User: A tryptophan lines a small pocket on the DUF2690 domain-containing protein from Streptomyces, and the tail of a 91-residue minibinder reaches into it. Here are the sequences.

Target: MRIPALFGRTAVIAVASAALATGFTGSASAASRDGQDPISSGCSATAVTAASRALYAKGAQVGTVELRYSTACRTTWVRVYSDGPNFGGYVNRVQDGATQWCGGPSIAANGQETCFSAMLNDAGYTSWAAGYASDVIGYDESGTHTTSAY

Starting binder: QEEELRLFLLRLIRRLRRRVGPSGGLTVNDPENMSLSELIQFLKENADFFKDISPETVEEFVEAYFNAPPSQRRQLRREFKQLAFPPAPEA

A model of the two together, with the target as the first chain:
């Protein structure tokens, strides 16, 4: 082995690379909140519904799609409420087409099925949400509809 | 209305089975083929696995459901789910 000092520098470079990678990964991920969870990030504490769209199947409202916005974090995500099991949605950022899809279903405090997505950074951007819902059996579906952009 | 209620109860039982897990002591074989009467009886016999359900609340729900006009059944289903399961955090 030619250069133990170079191998020691390789270890120092690895530490520096780990610090740079950690810095880049952490800084890039932290500066961009894309893909972060609205609850664990704390962003949902200042969340408002910036836009919403009622979802209908055969003339009866079966759900709602909401564009959620965190005023403190300036992030956005989708939330969907549905009477039935066939539901979902996504948020889309207009400027670059970035999307985040609703996660797995849960039961809301009001007894409906619900899901929400990870966030997109919306500082200086515009986003809209799309969603669909179904009746309690899942036979009558709304089709996919969008909110206004915010 | 009977099939609507049957499918609703079936979905509640499927959700319960997922929460309890295979080692949790809940036994149900082929719930997809159970009649409405069998699903109601299953709920009553296994009420203690749910958050706030008793055999009496199952009976009251079923009676209310059949006596309600279609426009009110949506709210009855929501109220029963609120008794059956704790809500998840919402964002």
């Amino acid at each position: 082995m030619r250069i133990p000092a170079l191998f020691g520098r390789t270890a120092v470079i690895a530490v520096a690379s780990a610090a740079l990678a950690t810095g880049f990964t952490g800084s890039a991920s932290a500066a961009s909140r894309d893909g972060q969870d609205p609850i664990s990030s704390g962003c949902s504490a200042t969340a408002v519904t910036a836009a919403s769209r009622a979802l209908y199947a055969k003339g009866a409202q079966v759900g709602t799609v909401e564009l959620r916005y965190s005023t403190a974090c300036r992030t956005t995500w989708v939330r969907v409420y549905s009477d039935g099991p066939n539901f979902g949605g996504y948020v889309n950022r207009v400027q670059d087409g970035a999307t985040q899809w609703c996660g797995g279903p849960s039961i809301a405090a009001n007894g409906q099925e619900t899901c929400f997505s990870a966030m997109l950074n919306d500082a200086g951007y515009t986003s809209w949400a799309a969603g669909y819902a179904s009746d309690v059996i899942g036979y009558d579906e709304s089709g996919t509809h969008t909110t206004s952009a915010y | 209305q009977e099939e609507e209620l049957r499918l609703f109860l079936l979905r509640l039982i499927r959700r319960l089975r997922r929460r309890v897990g295979p080692s949790g002591g809940l036994t149900v074989n082929d719930p997809e083929n159970m009649s409405l009467s069998e699903l109601i009886q299953f709920l009553k016999e296994n009420a203690d696995f749910f958050k706030d359900i008793s055999p009496e609340t199952v009976e009251e729900f079923v009676e209310a459901y059949f006596n309600a006009p279609p426009s009110q059944r949506r709210q009855l289903r929501r109220e029963f789910k609120q008794l059956a399961f704790p809500p998840a955090p919402e964002a």

How do they fit together?

Expert: The binder's first and fourth helices face the target around D83, E113 and V136. Its tail runs along target residues I107 to A109 and ends beside that tryptophan, W77. All structures and binding effects here are computed, not measured. Each mutant is compared with the incumbent, the best design so far.

User: What does A91L do at the tip of the binder's tail?

Expert: It ranks far worse. Alanine nestles against target P38, I39, W77 and F116, while its backbone hydrogen-bonds to target R68 and W77. With leucine, no reliable pose emerges. The pocket may be too small for it.

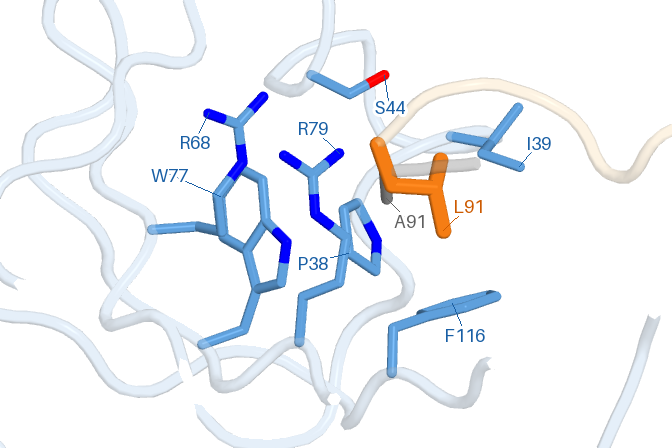
A91L near target P38, I39, W77 and F116, with the old side chain gray, the new one orange and target residues blue. The close-ups each come from a single predicted structure, whose polar contacts are dashed; the text follows the consensus of the predictions, so the two can differ.

User: And E90M, next door?

Expert: Predicted affinity falls. Glutamate hydrogen-bonds to target Y81 and the A109 backbone and rests against A108. Methionine cannot match that polar bonding, and only brushes target I39 and S44.

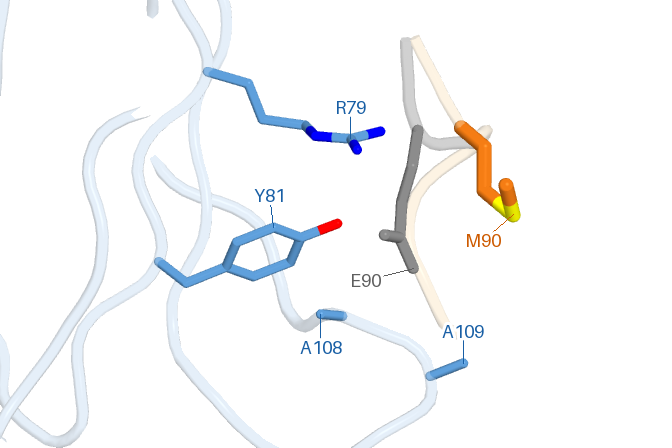
E90M with target R79, Y81, A108 and A109.

User: What about R11H, in the first helix?

Expert: This mutant is predicted to bind much more tightly and becomes the incumbent. Arginine lies against target P85, forms a salt bridge with E113 and hydrogen-bonds to the V136 backbone. Histidine gives up the V136 bond but keeps P85, and both touches and hydrogen-bonds to E113. Meanwhile, binder R74 and R77 gain salt bridges to target D135. The shorter side chain may let the helices settle more favorably.

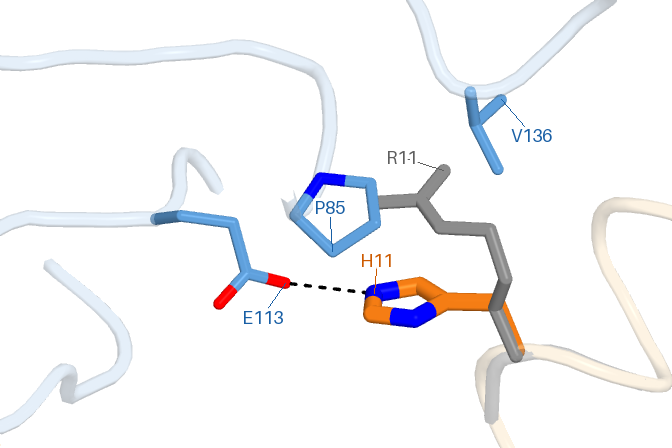
R11H with target P85, E113 and V136, the old binder overlaid on the new pose.

User: With H11 in place, how does R78N+E79L fare in the fourth helix?

Expert: It ranks far worse. Binder R78 pairs with target D83 and lies across G111 and Q112, whereas asparagine retains only G111. Binder position 79 makes no lasting contact either way. The lost charge pair is a plausible cause, though the changes come together.

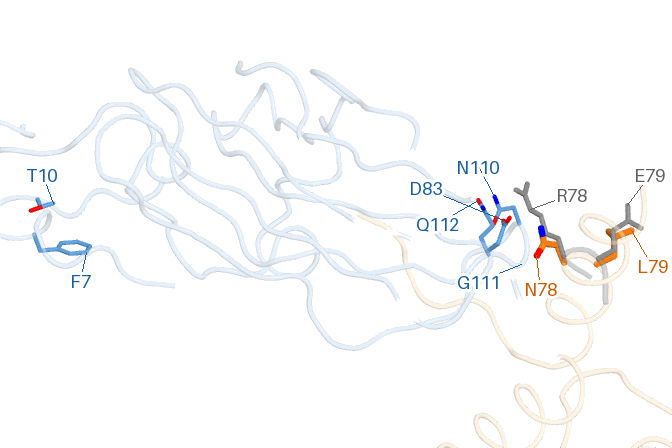
R78N+E79L with target D83, N110, G111 and Q112.

User: What happens with A91D?

Expert: Predicted affinity falls sharply. Aspartate gains a salt bridge to target R79 and hydrogen-bonds to W77, but loses alanine's close fit against P38 and W77. Binder E90 also lets go of target A108 and A109. Taken with leucine, this suggests the pocket favors a very small side chain.

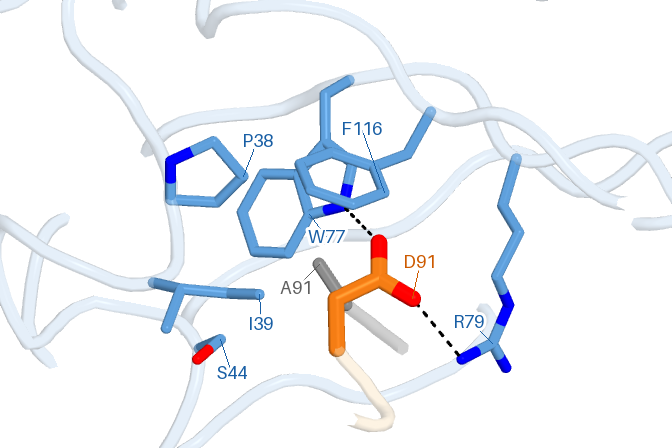
A91D with target P38, I39, W77, R79 and F116.

User: And R77L, in the fourth helix?

Expert: It is predicted to bind more weakly. Leucine preserves arginine's contact with target V136 but cannot pair with D135, and binder R74 loses D135 too. Nonpolar contact alone seems insufficient here.

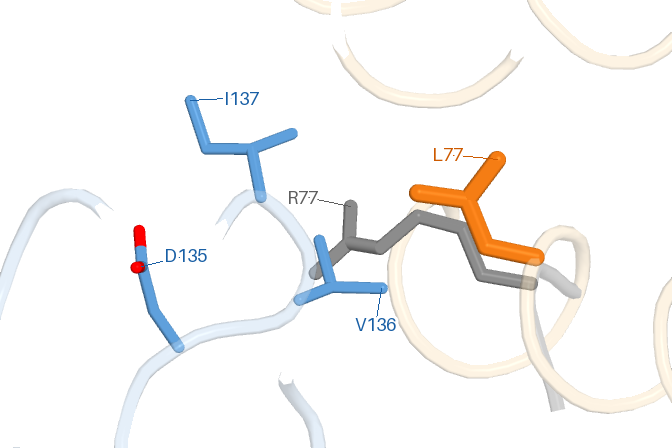
R77L with target D135, V136 and I137.

User: How about T57R+E90R?

Expert: The pair ranks far worse. Binder position 57, in the third helix, has no sustained target contact before or after. Arginine at 90 abandons target Y81, A108 and A109, only grazing I39 and S44. That echoes E90M and suggests glutamate's hydrogen bonds matter, although T57R could contribute.

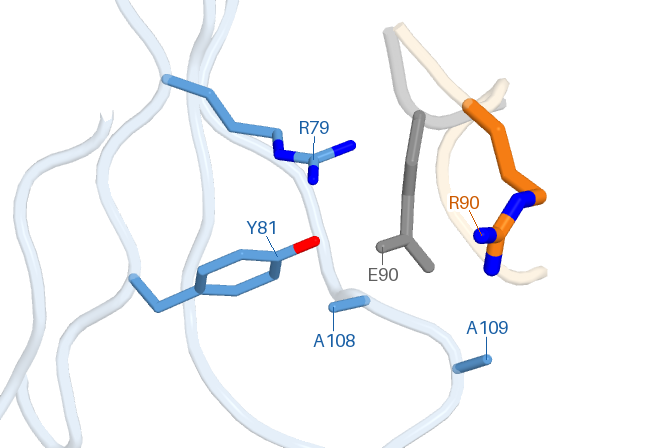
E90R with target R79, Y81, A108 and A109.

User: What does R74D do in the fourth helix?

Expert: It weakens predicted binding greatly. In the incumbent, arginine forms salt bridges with target D83 and D135. Aspartate loses these and scarcely reaches target V136. Its negative charge is probably unwelcome beside those acids.

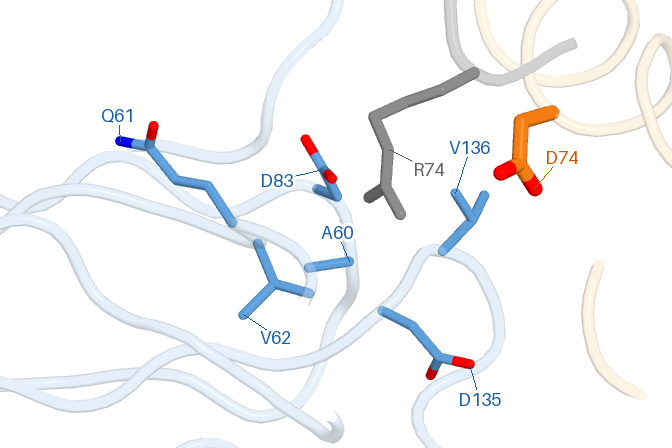
R74D with target D83, D135 and V136.

User: And R74M?

Expert: That also ranks far worse. Methionine still leans on target D83 but forms no salt bridge. Since a long, neutral side chain is no substitute, the positive charge itself appears important.

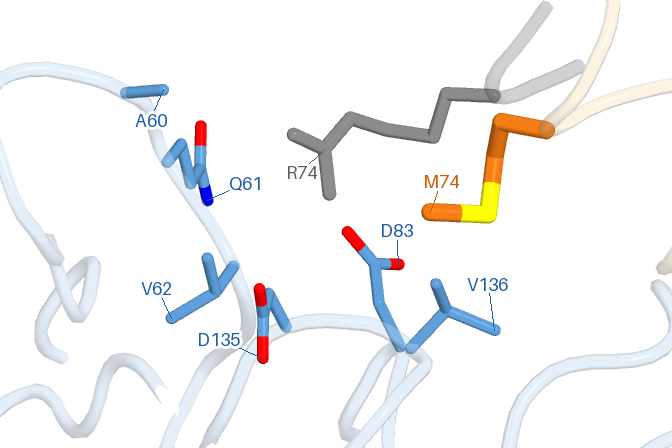
R74M with target D83, D135 and V136.

User: What comes of E4D+R78G?

Expert: Predicted affinity drops steeply. In the first helix, shortening E4 leaves little of its contact with target I137. Glycine at 78 loses target D83 and Q112, hardly meets G111, and may also loosen the helix. The two effects cannot be separated here.

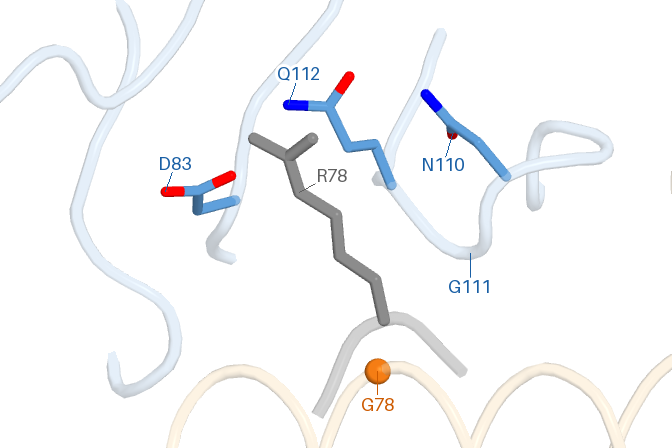
R78G with target D83, N110, G111 and Q112.

User: How does Q82D do, late in the fourth helix?

Expert: It is predicted to bind much more weakly. Glutamine hydrogen-bonds to the target's A109 backbone and rests on N110 and G111. Aspartate just skims A109, and binder P87 loses its own contact there. A short, acidic side chain seems poorly suited to this target loop.

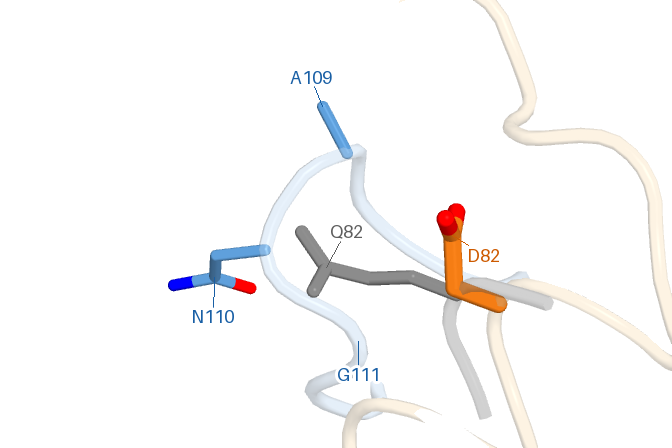
Q82D with target A109, N110 and G111.

User: And F80Y+K81D, in the same helix?

Expert: This mutant ranks far worse, with no dependable pose. Binder F80 has no regular target contact, but K81 pairs with target E113 and hydrogen-bonds to the D83 and G111 backbones. Reversing that charge could well cause repulsion, though the tyrosine's role is unresolved.

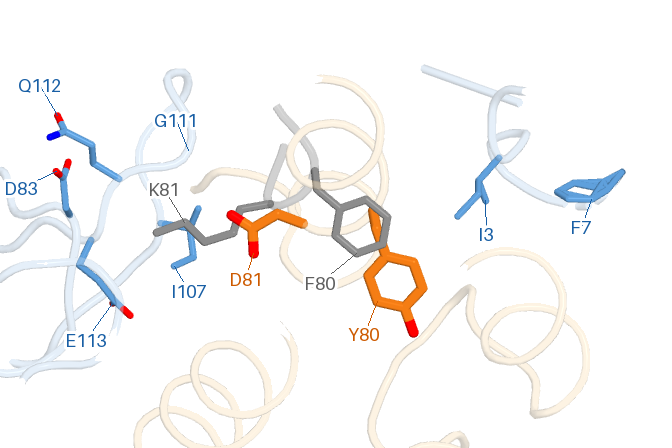
F80Y+K81D with target D83, I107, G111 and E113.

User: What about F85W+P89T, in the tail?

Expert: Predicted affinity falls a long way. Tryptophan sits on target I107 as phenylalanine does, and threonine meets target I39, which proline only brushes. These local contacts do not explain the result. Binder R74 and R77 lose target D135, but that happens in many mutants and singles out neither change.

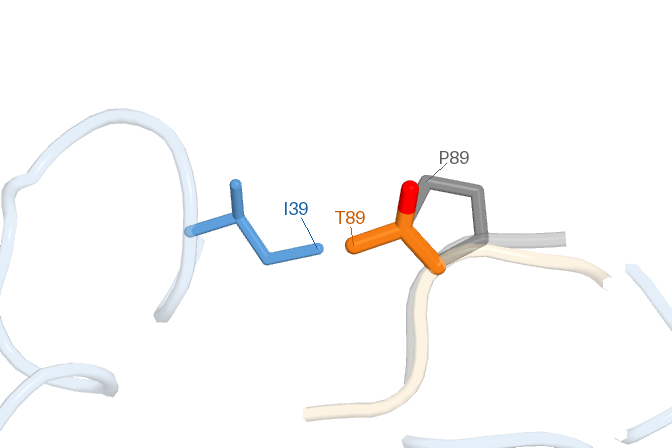
P89T with target I39.

User: How does R78Q compare?

Expert: It ranks far worse. Glutamine trades the salt bridge to target D83 for a hydrogen bond and loses G111 and Q112. This change stands alone, so it gives clearer evidence that position 78 benefits from arginine's charge and reach.

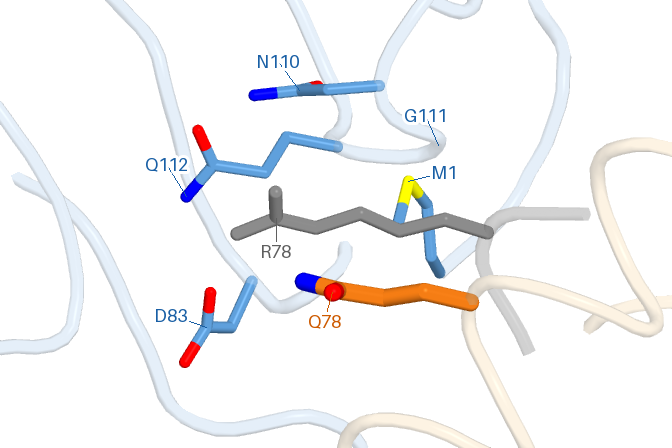
R78Q with target D83, N110, G111 and Q112.

User: And F85D?

Expert: It is predicted to bind far more weakly. Aspartate still contacts target I107, but a small, charged group is presumably a poorer partner for isoleucine than a phenyl ring. Binder K81 also slips off target G111, and the salt bridges to target D135 disappear.

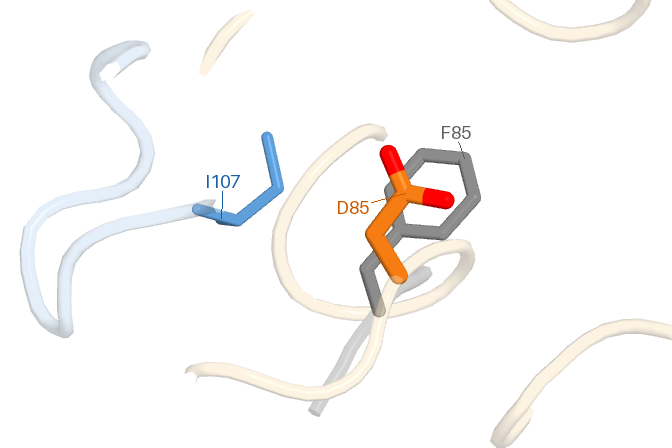
F85D with target I107.

User: What does R15L do in the first helix?

Expert: Predicted affinity rises, making this the incumbent. Arginine lies against target I107 and pairs with E113, whereas leucine hardly reaches either. Elsewhere, binder K81 gains contact with target I107, and binder L7 and F8 meet target I137 and V136. Those first-helix contacts also appear in weaker mutants, so the explanation is uncertain, but removing arginine may ease crowding near K81.

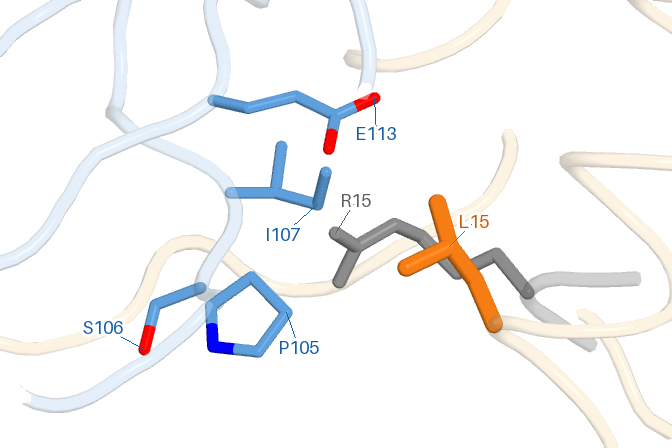
R15L with target P105, S106, I107 and E113.

User: With H11 and L15, how does K81R+Q82K fare?

Expert: It ranks better and takes over as the incumbent. At 81, arginine forms a salt bridge with target D83 in place of lysine's with E113, while keeping I107 and the G111 backbone bond. At 82, lysine stays against target N110 and G111 but loses the A109 hydrogen bond. Binder R18 also gains a bond to the target's G104 backbone. More positive charge may suit this acidic area, but neither change can take the credit alone.

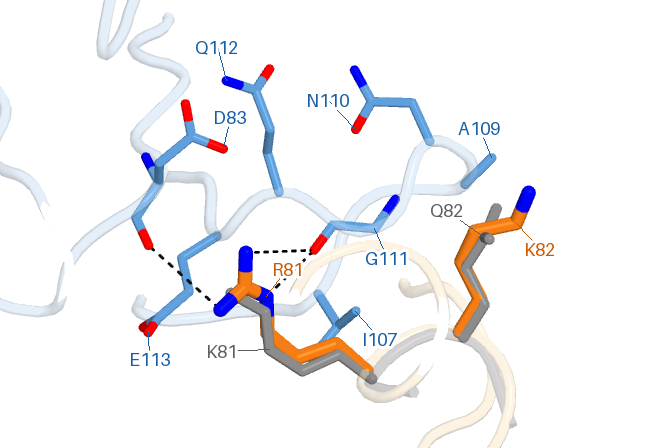
K81R+Q82K with target D83, I107, N110, G111 and E113.

User: And R18L, in the first helix?

Expert: Predicted affinity is essentially unchanged, so the incumbent stays. Arginine hydrogen-bonds to the target's G104 backbone and rests on P105, while leucine only grazes P105. These contacts apparently add little.

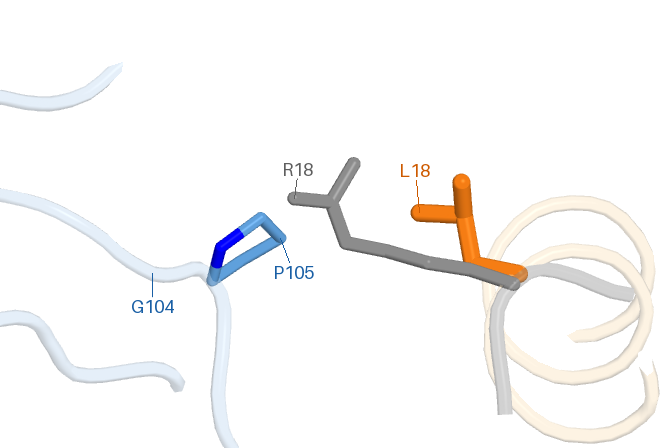
R18L with target G104 and P105.

User: Which design comes out best overall?

Expert: The one carrying R11H+R15L+K81R+Q82K. It ranks far better than the start, and its interface is predicted with confidence.

Final binder: QEEELRLFLLHLIRLLRRRVGPSGGLTVNDPENMSLSELIQFLKENADFFKDISPETVEEFVEAYFNAPPSQRRQLRREFRKLAFPPAPEA

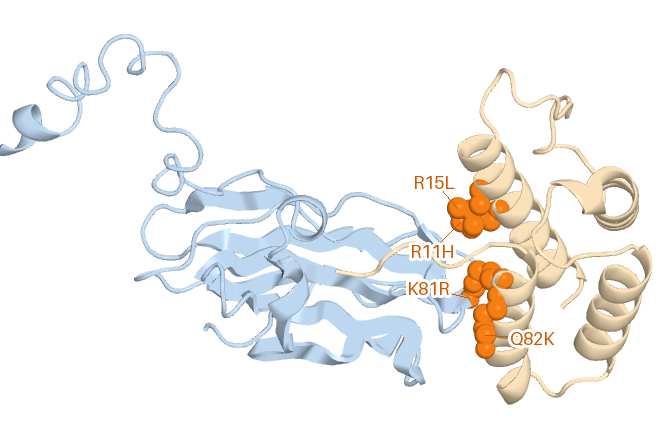
The final complex, with the target pale blue, the binder pale orange and side chains that differ from the start as orange spheres.

User: What does this target want from a binder?

Expert: The predictions favor a positively charged fourth helix facing target D83 and D135, with arginines at binder positions 74, 77 and 78. R81 and K82 are favored as a pair. Acidic replacements at 74 and 82 rank poorly, as do the neutral ones tried at 74, 77 and 78.

In the first helix, arginine is less useful. The predictions prefer histidine at 11, beside target P85 and E113, and leucine at 15, while position 18 accepts arginine or leucine.

In the tail, they favor phenylalanine at 85 against target I107, glutamate at 90 to hydrogen-bond with target Y81 and A109, and a small alanine at 91 in the pocket by target W77. Avoid putting charge at 85, giving up the hydrogen bonds at 90, or adding bulk or charge at 91.